Biochemist: The target is a DUF721 domain-containing protein, with this sequence: MKRIKDILNSVIEDIGIKKRVEVAEFVNFAQDFFFRNFGEEITHLFVKKKVLFVGVKSPALRTELQMKKLYLINKVNQEFGKEVIEDIRFIRGK

The starting nanobody is: QVQLQESGGGLVQAGGSLRLSCAASGSISSDSDITWYRQAPGKQREWVATMLDPDFINYASSVEGRFTLSRDNAKNTVYLQMNSLKPEDTAVYYCNLGRGFDEYWGQGTQVTVSS

Structural biologist: All the structures and binding effects here are computed, and none has been measured.

Biochemist: Numbering sequentially along each chain, the first trial changes the binder's Asp31 to Leu in CDR1 and Leu52 to Glu in CDR2. What happens?

Structural biologist: Asp31 makes a backbone hydrogen bond to the target's Lys75, while Leu52 rests against the target's Phe33, Asn37, Tyr71 and Lys75. Predicted binding is much weaker, with no reliable pose. Burying a charge at 52 may be costly, but either replacement could be responsible.

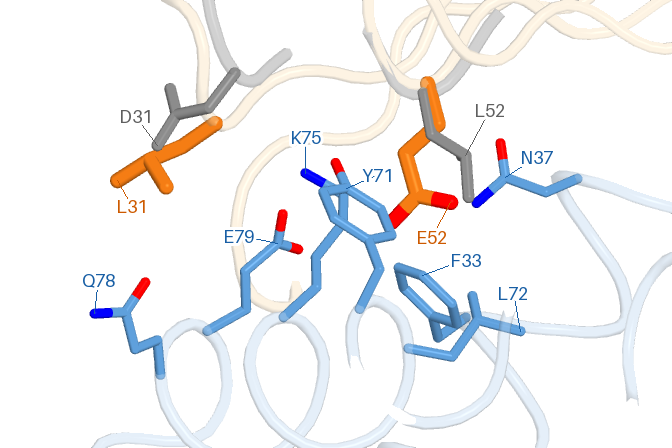
Asp31 to Leu and Leu52 to Glu near target Tyr71 and Lys75, with old side chains gray, new ones orange and target residues blue. Each close-up shows one of several predicted models, with close polar atoms joined by dashes; the discussion ignores those that don't recur across predictions.

Biochemist: And Leu52 to Thr alone, at that same patch?

Structural biologist: It is predicted to be very damaging, and the binder cannot be placed confidently. Threonine is probably too short and polar to replace leucine's packing.

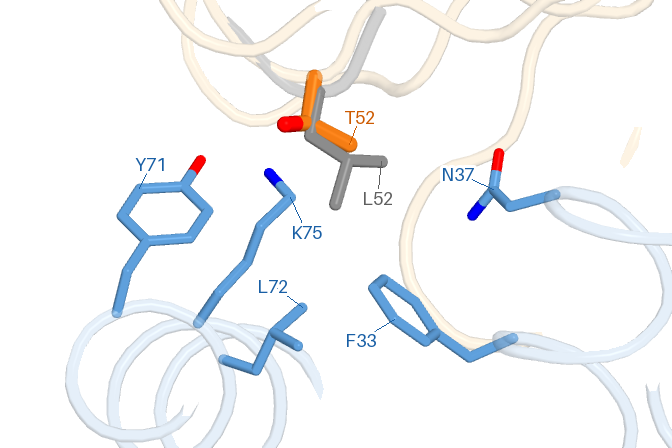
Leu52 to Thr near target Phe33, Asn37 and Tyr71.

Biochemist: What about Phe56 to Leu with Asn58 to Lys, both in CDR2?

Structural biologist: Phe56 lies against the target's helical Leu65, Lys68, Tyr71 and Leu72, and Asn58 touches its Leu61. Predicted affinity is far lower, and the pose is uncertain. Losing the ring or adding the charge could each matter.

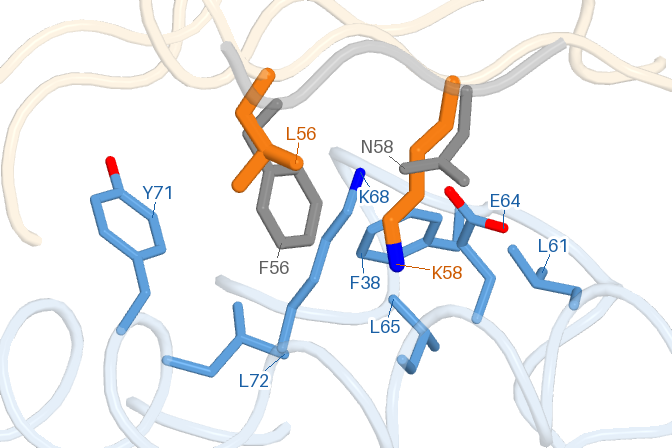
Phe56 to Leu and Asn58 to Lys near target Leu61, Lys68 and Tyr71.

Biochemist: In CDR3, how does Gly100 to Gln fare?

Structural biologist: The glycine's backbone hydrogen-bonds to the target's Glu79. Predicted binding becomes much weaker. No dependable pose emerges, so the cause is unclear.

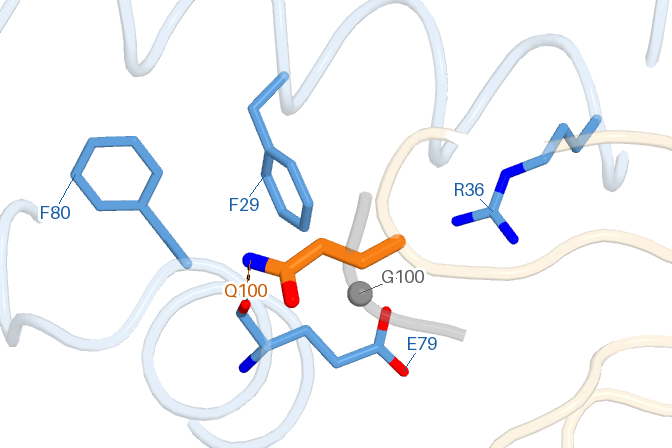
Gly100 to Gln near target Glu79 and Phe80.

Biochemist: Back where the binder meets the target's Phe33 and Tyr71, what of Leu52 to Tyr?

Structural biologist: That is predicted to be severely damaging, leaving the binding mode unresolved. With smaller threonine also disfavored, the site seems to select for leucine's size and shape.

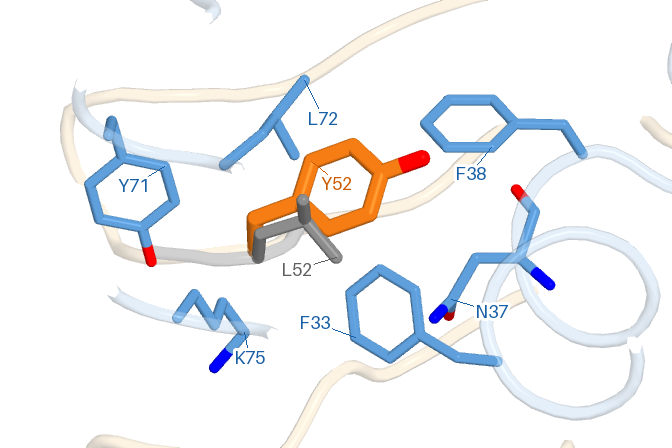
Leu52 to Tyr near target Phe33, Tyr71 and Leu72.

Biochemist: Next come Asp33 to Arg in CDR1 and Thr50 to Pro in CDR2.

Structural biologist: Asp33 forms salt bridges with the target's Arg36 and Lys75, and both binder residues hydrogen-bond to its Asn37. Predicted affinity is much lower, without a credible pose. Arginine would face positive charges, and proline lacks threonine's hydroxyl, so either may contribute.

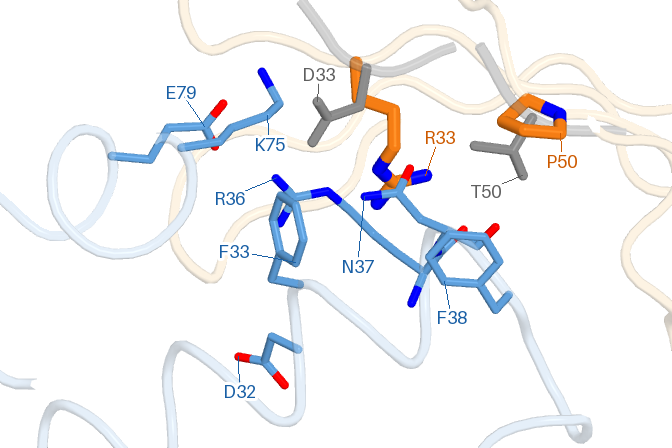
Asp33 to Arg and Thr50 to Pro near target Arg36, Asn37 and Lys75.

Biochemist: What does Asp53 to Ser do in CDR2?

Structural biologist: Asp53 touches and hydrogen-bonds to the target's Tyr71. Predicted binding is much stronger, making this the running best. Serine keeps the contact but loses the hydrogen bond, and the binder's Leu52 loses its packing against Tyr71, so the contacts don't explain the gain.

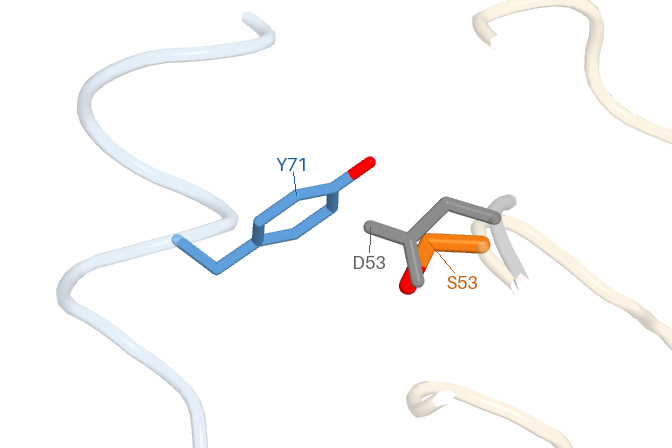
Asp53 to Ser beside target Tyr71.

Biochemist: And Asp33 to Asn on that design?

Structural biologist: Besides its salt bridges, Asp33 sits near a like charge, the target's Glu79. The replacement is predicted to be tolerated, leaving the running best unchanged. Asparagine hydrogen-bonds to the target's Lys75 and Glu79, so relieved repulsion may offset the lost salt bridges.

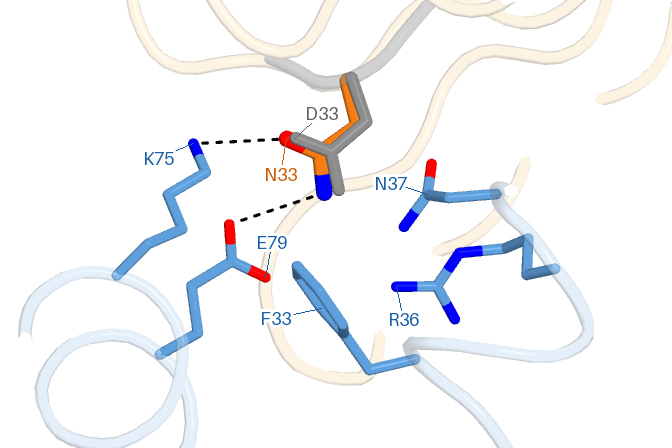
Asp33 to Asn near target Arg36, Lys75 and Glu79.

Biochemist: How about Phe56 to Trp, against the target's Leu65, Lys68, Tyr71 and Leu72?

Structural biologist: Predicted affinity is far lower. Tryptophan keeps those contacts and hydrogen-bonds to the target's Glu64, but the binder's Asp55 and Asn58 lose hydrogen bonds to Lys68 and Glu64, respectively. The larger ring may displace its neighbors.

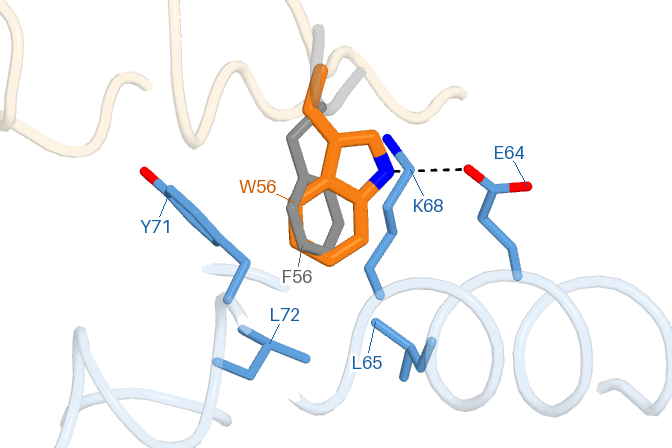
Phe56 to Trp near target Glu64, Lys68 and Tyr71.

Biochemist: What follows from Thr35 to Glu in CDR1?

Structural biologist: Thr35 touches and hydrogen-bonds to the target's Asn37. The replacement is predicted to be highly damaging, with no trustworthy pose. A long, charged side chain probably fits poorly here.

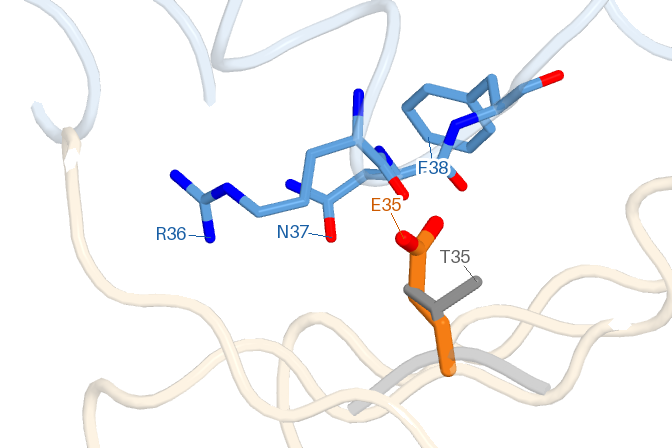
Thr35 to Glu near target Arg36 and Asn37.

Biochemist: And Thr35 to Val, together with Arg99 to Tyr in CDR3?

Structural biologist: Thr35 has that Asn37 bond, while Arg99 only grazes the target's Arg36 and Glu79. Predicted binding is stronger, and both replacements enter the running best. Valine, shaped like threonine, still touches Asn37, and tyrosine lies against Glu79 and hydrogen-bonds to the target's Gln78. Those new contacts may help, though neither replacement is isolated.

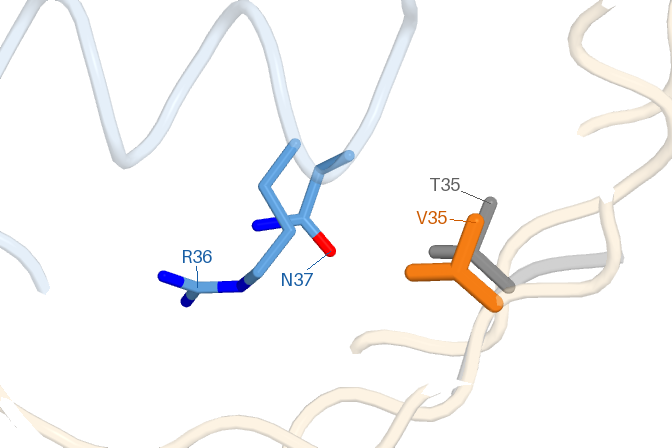
Thr35 to Val near target Arg36 and Asn37.

Biochemist: What about Ser53 to Asp with Gly100 to Arg?

Structural biologist: Ser53 touches the target's Tyr71, and Gly100 bonds to its Glu79. Predicted affinity is about the same, so neither is kept. Aspartate still touches Tyr71, while arginine retains the backbone bond and adds one to the target's Gln78 backbone. That may offset losing serine, and it suggests position 100 can accommodate a side chain.

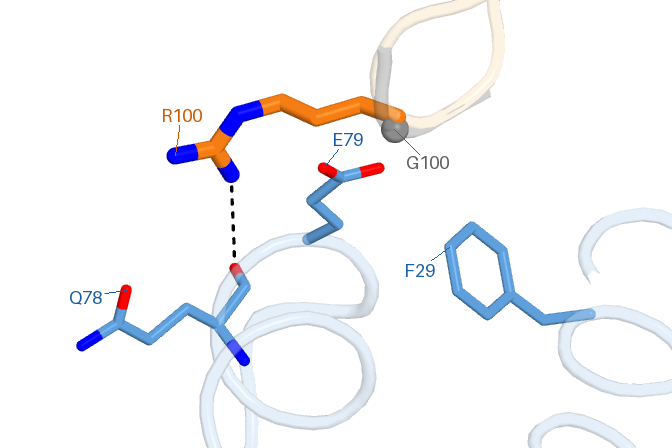
Gly100 to Arg near target Gln78 and Glu79.

Biochemist: And Phe56 to Met with Gly100 to Asn?

Structural biologist: Phe56 covers the target patch around Leu65, and Gly100 has its Glu79 bond. Together the replacements make predicted binding much weaker. Methionine misses Leu65, and asparagine touches Glu79 without the backbone bond. Either loss could matter.

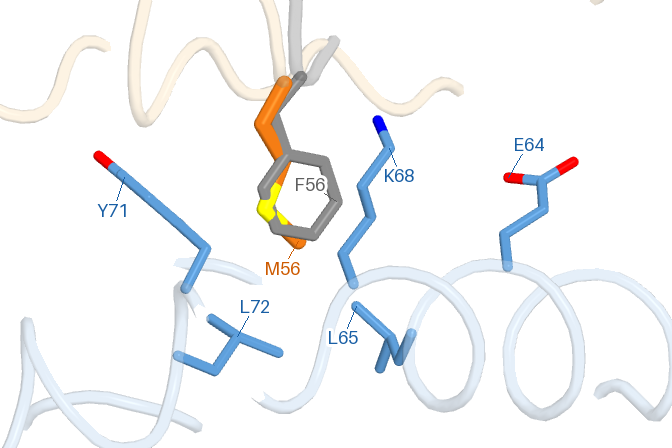
Phe56 to Met near target Leu65, Lys68 and Tyr71.

Biochemist: How do Leu52 to Glu and Ser53 to Asn fare?

Structural biologist: Leu52 now touches the target's Asn37 and Phe38 and makes a backbone bond to its Tyr71, which Ser53 also contacts. The pair is predicted to be very damaging, and placement is unreliable. That fits a preference for leucine at 52, although asparagine may contribute.

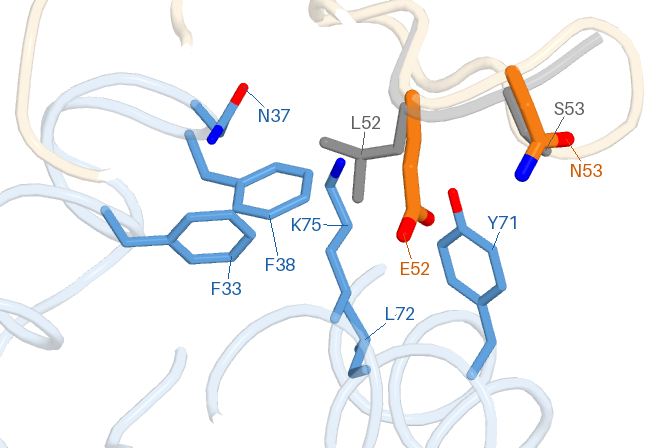
Leu52 to Glu and Ser53 to Asn near target Asn37, Phe38 and Tyr71.

Biochemist: What of Thr50 to Ser with Phe101 to Ile in CDR3?

Structural biologist: Thr50 bonds to the target's Asn37 backbone, and Phe101 nestles against its Phe29 and Phe80. Predicted affinity is lower. Serine preserves the bond, whereas isoleucine merely brushes Phe29, so lost aromatic packing is the likelier, though unproven, cause.

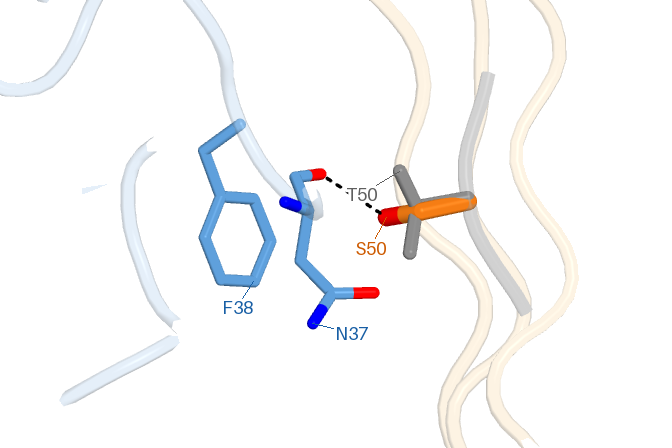
Thr50 to Ser near target Asn37 and Phe38.

Biochemist: And Asp33 to Asn, now with Asn58 to Thr?

Structural biologist: Asp33 still has its salt bridges near the target's Glu79, and Asn58 touches the target's Phe38 and Leu61. The pair is predicted to be advantageous and joins the running best. Asn33 again bonds to Lys75 and Glu79, while Thr58 touches Phe38 and the target's Glu64. Asn33 alone changed little in an earlier design, so the gain may come from Thr58 or the combination.

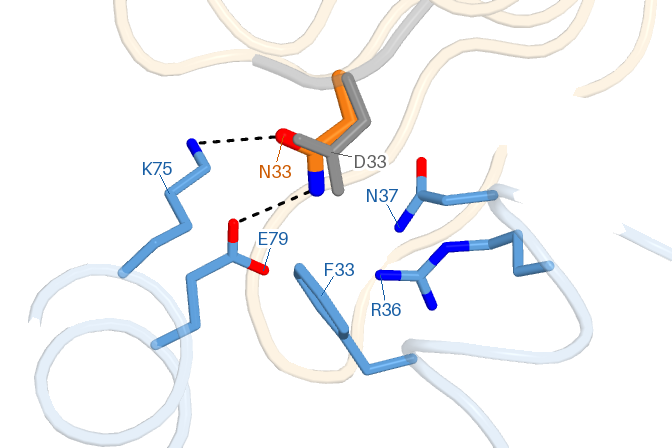
Asp33 to Asn near target Asn37, Lys75 and Glu79.

Biochemist: What does Tyr99 to Asp do?

Structural biologist: Tyr99 bonds to the target's Gln78 and rests on its Glu79. Predicted binding is far weaker. Aspartate loses both contacts and puts a negative charge beside Glu79, probably causing repulsion.

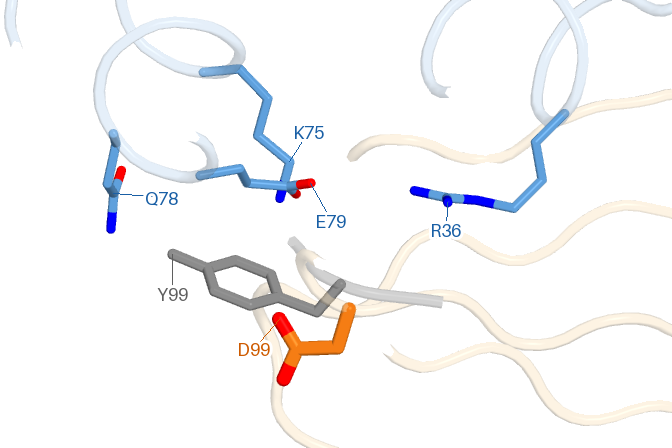
Tyr99 to Asp near target Gln78 and Glu79.

Biochemist: And Asn33 to Leu?

Structural biologist: Asn33 touches the target's Asn37 and bonds to its Lys75 and Glu79. Predicted affinity is much lower. Leucine cannot make those bonds and meets the target's Tyr71 instead, while the binder's framework Tyr37 and Trp47 lose contacts, suggesting a shifted pose.

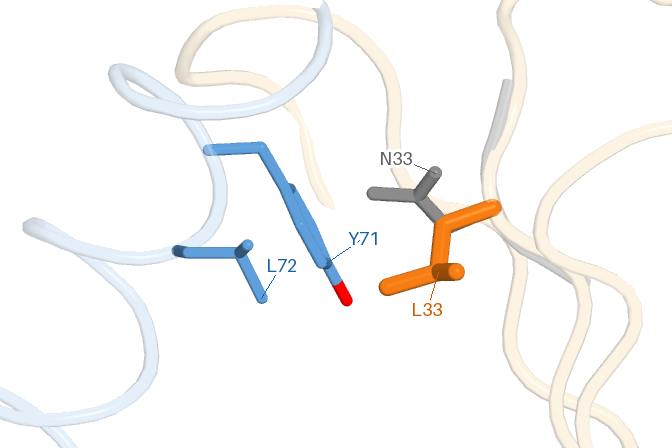
Asn33 to Leu near target Tyr71 and Leu72.

Biochemist: What about Ser53 to Asp with Phe101 to Arg?

Structural biologist: Ser53 touches the target's Tyr71, and Phe101 its Phe29 and Phe80. The pair is predicted to be tolerated, and the running best stands. Aspartate regains the Tyr71 hydrogen bond, and arginine lies against Phe29 alone, perhaps substituting partly for the ring.

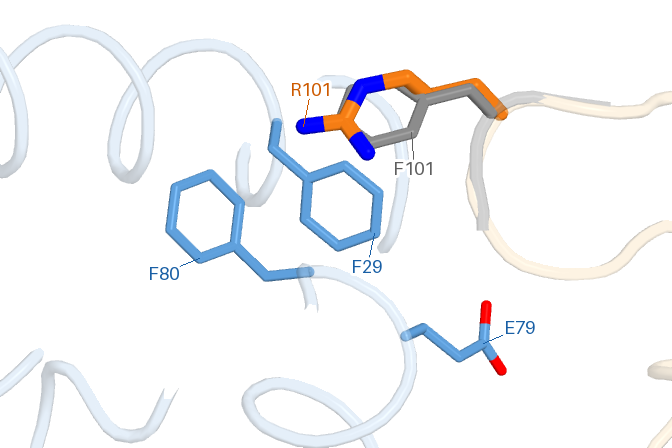
Phe101 to Arg near target Phe29, Glu79 and Phe80.

Biochemist: Which design is best overall?

Structural biologist: The one carrying Asp33 to Asn, Thr35 to Val, Asp53 to Ser, Asn58 to Thr and Arg99 to Tyr. Its predicted binding is much stronger than the starting design's, with a confidently modelled interface: QVQLQESGGGLVQAGGSLRLSCAASGSISSDSNIVWYRQAPGKQREWVATMLSPDFITYASSVEGRFTLSRDNAKNTVYLQMNSLKPEDTAVYYCNLGYGFDEYWGQGTQVTVSS

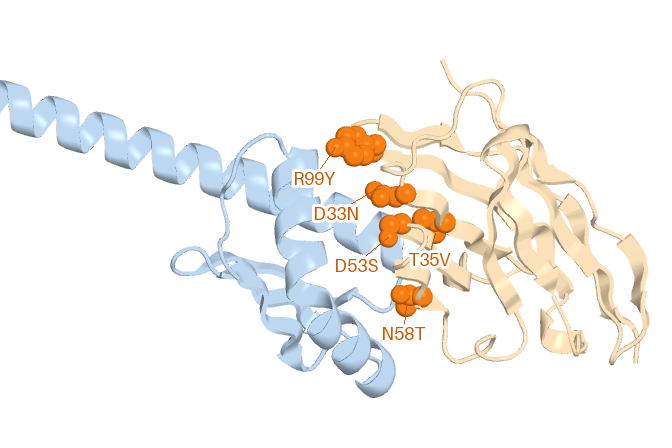
The final complex, with the target pale blue, the binder pale orange and the changed side chains as orange spheres.

Biochemist: So what does this target want from a binder?

Structural biologist: The predictions favor close-fitting hydrophobic side chains against its helices: the binder's Leu52 by the target's Asn37 and Tyr71, and Phe56 by Leu65 and Leu72. Around Asn37 they favor a compact residue at binder position 35 and a hydroxyl at 50, supported by framework Tyr37 and Trp47. Position 33 suits asparagine or aspartate, able to bond with the target's Lys75.

The best design also has small, neutral Ser53 and Thr58, and Tyr99 reaching the target's Gln78. Gly100 and Phe101 engage the target's Glu79 and Phe29, though arginine is tolerated at either alongside Asp53. The predictions argue against resizing Leu52 or Phe56, against leucine at 33 or glutamine at 100, and against acidic side chains at 35, 99 and probably 52.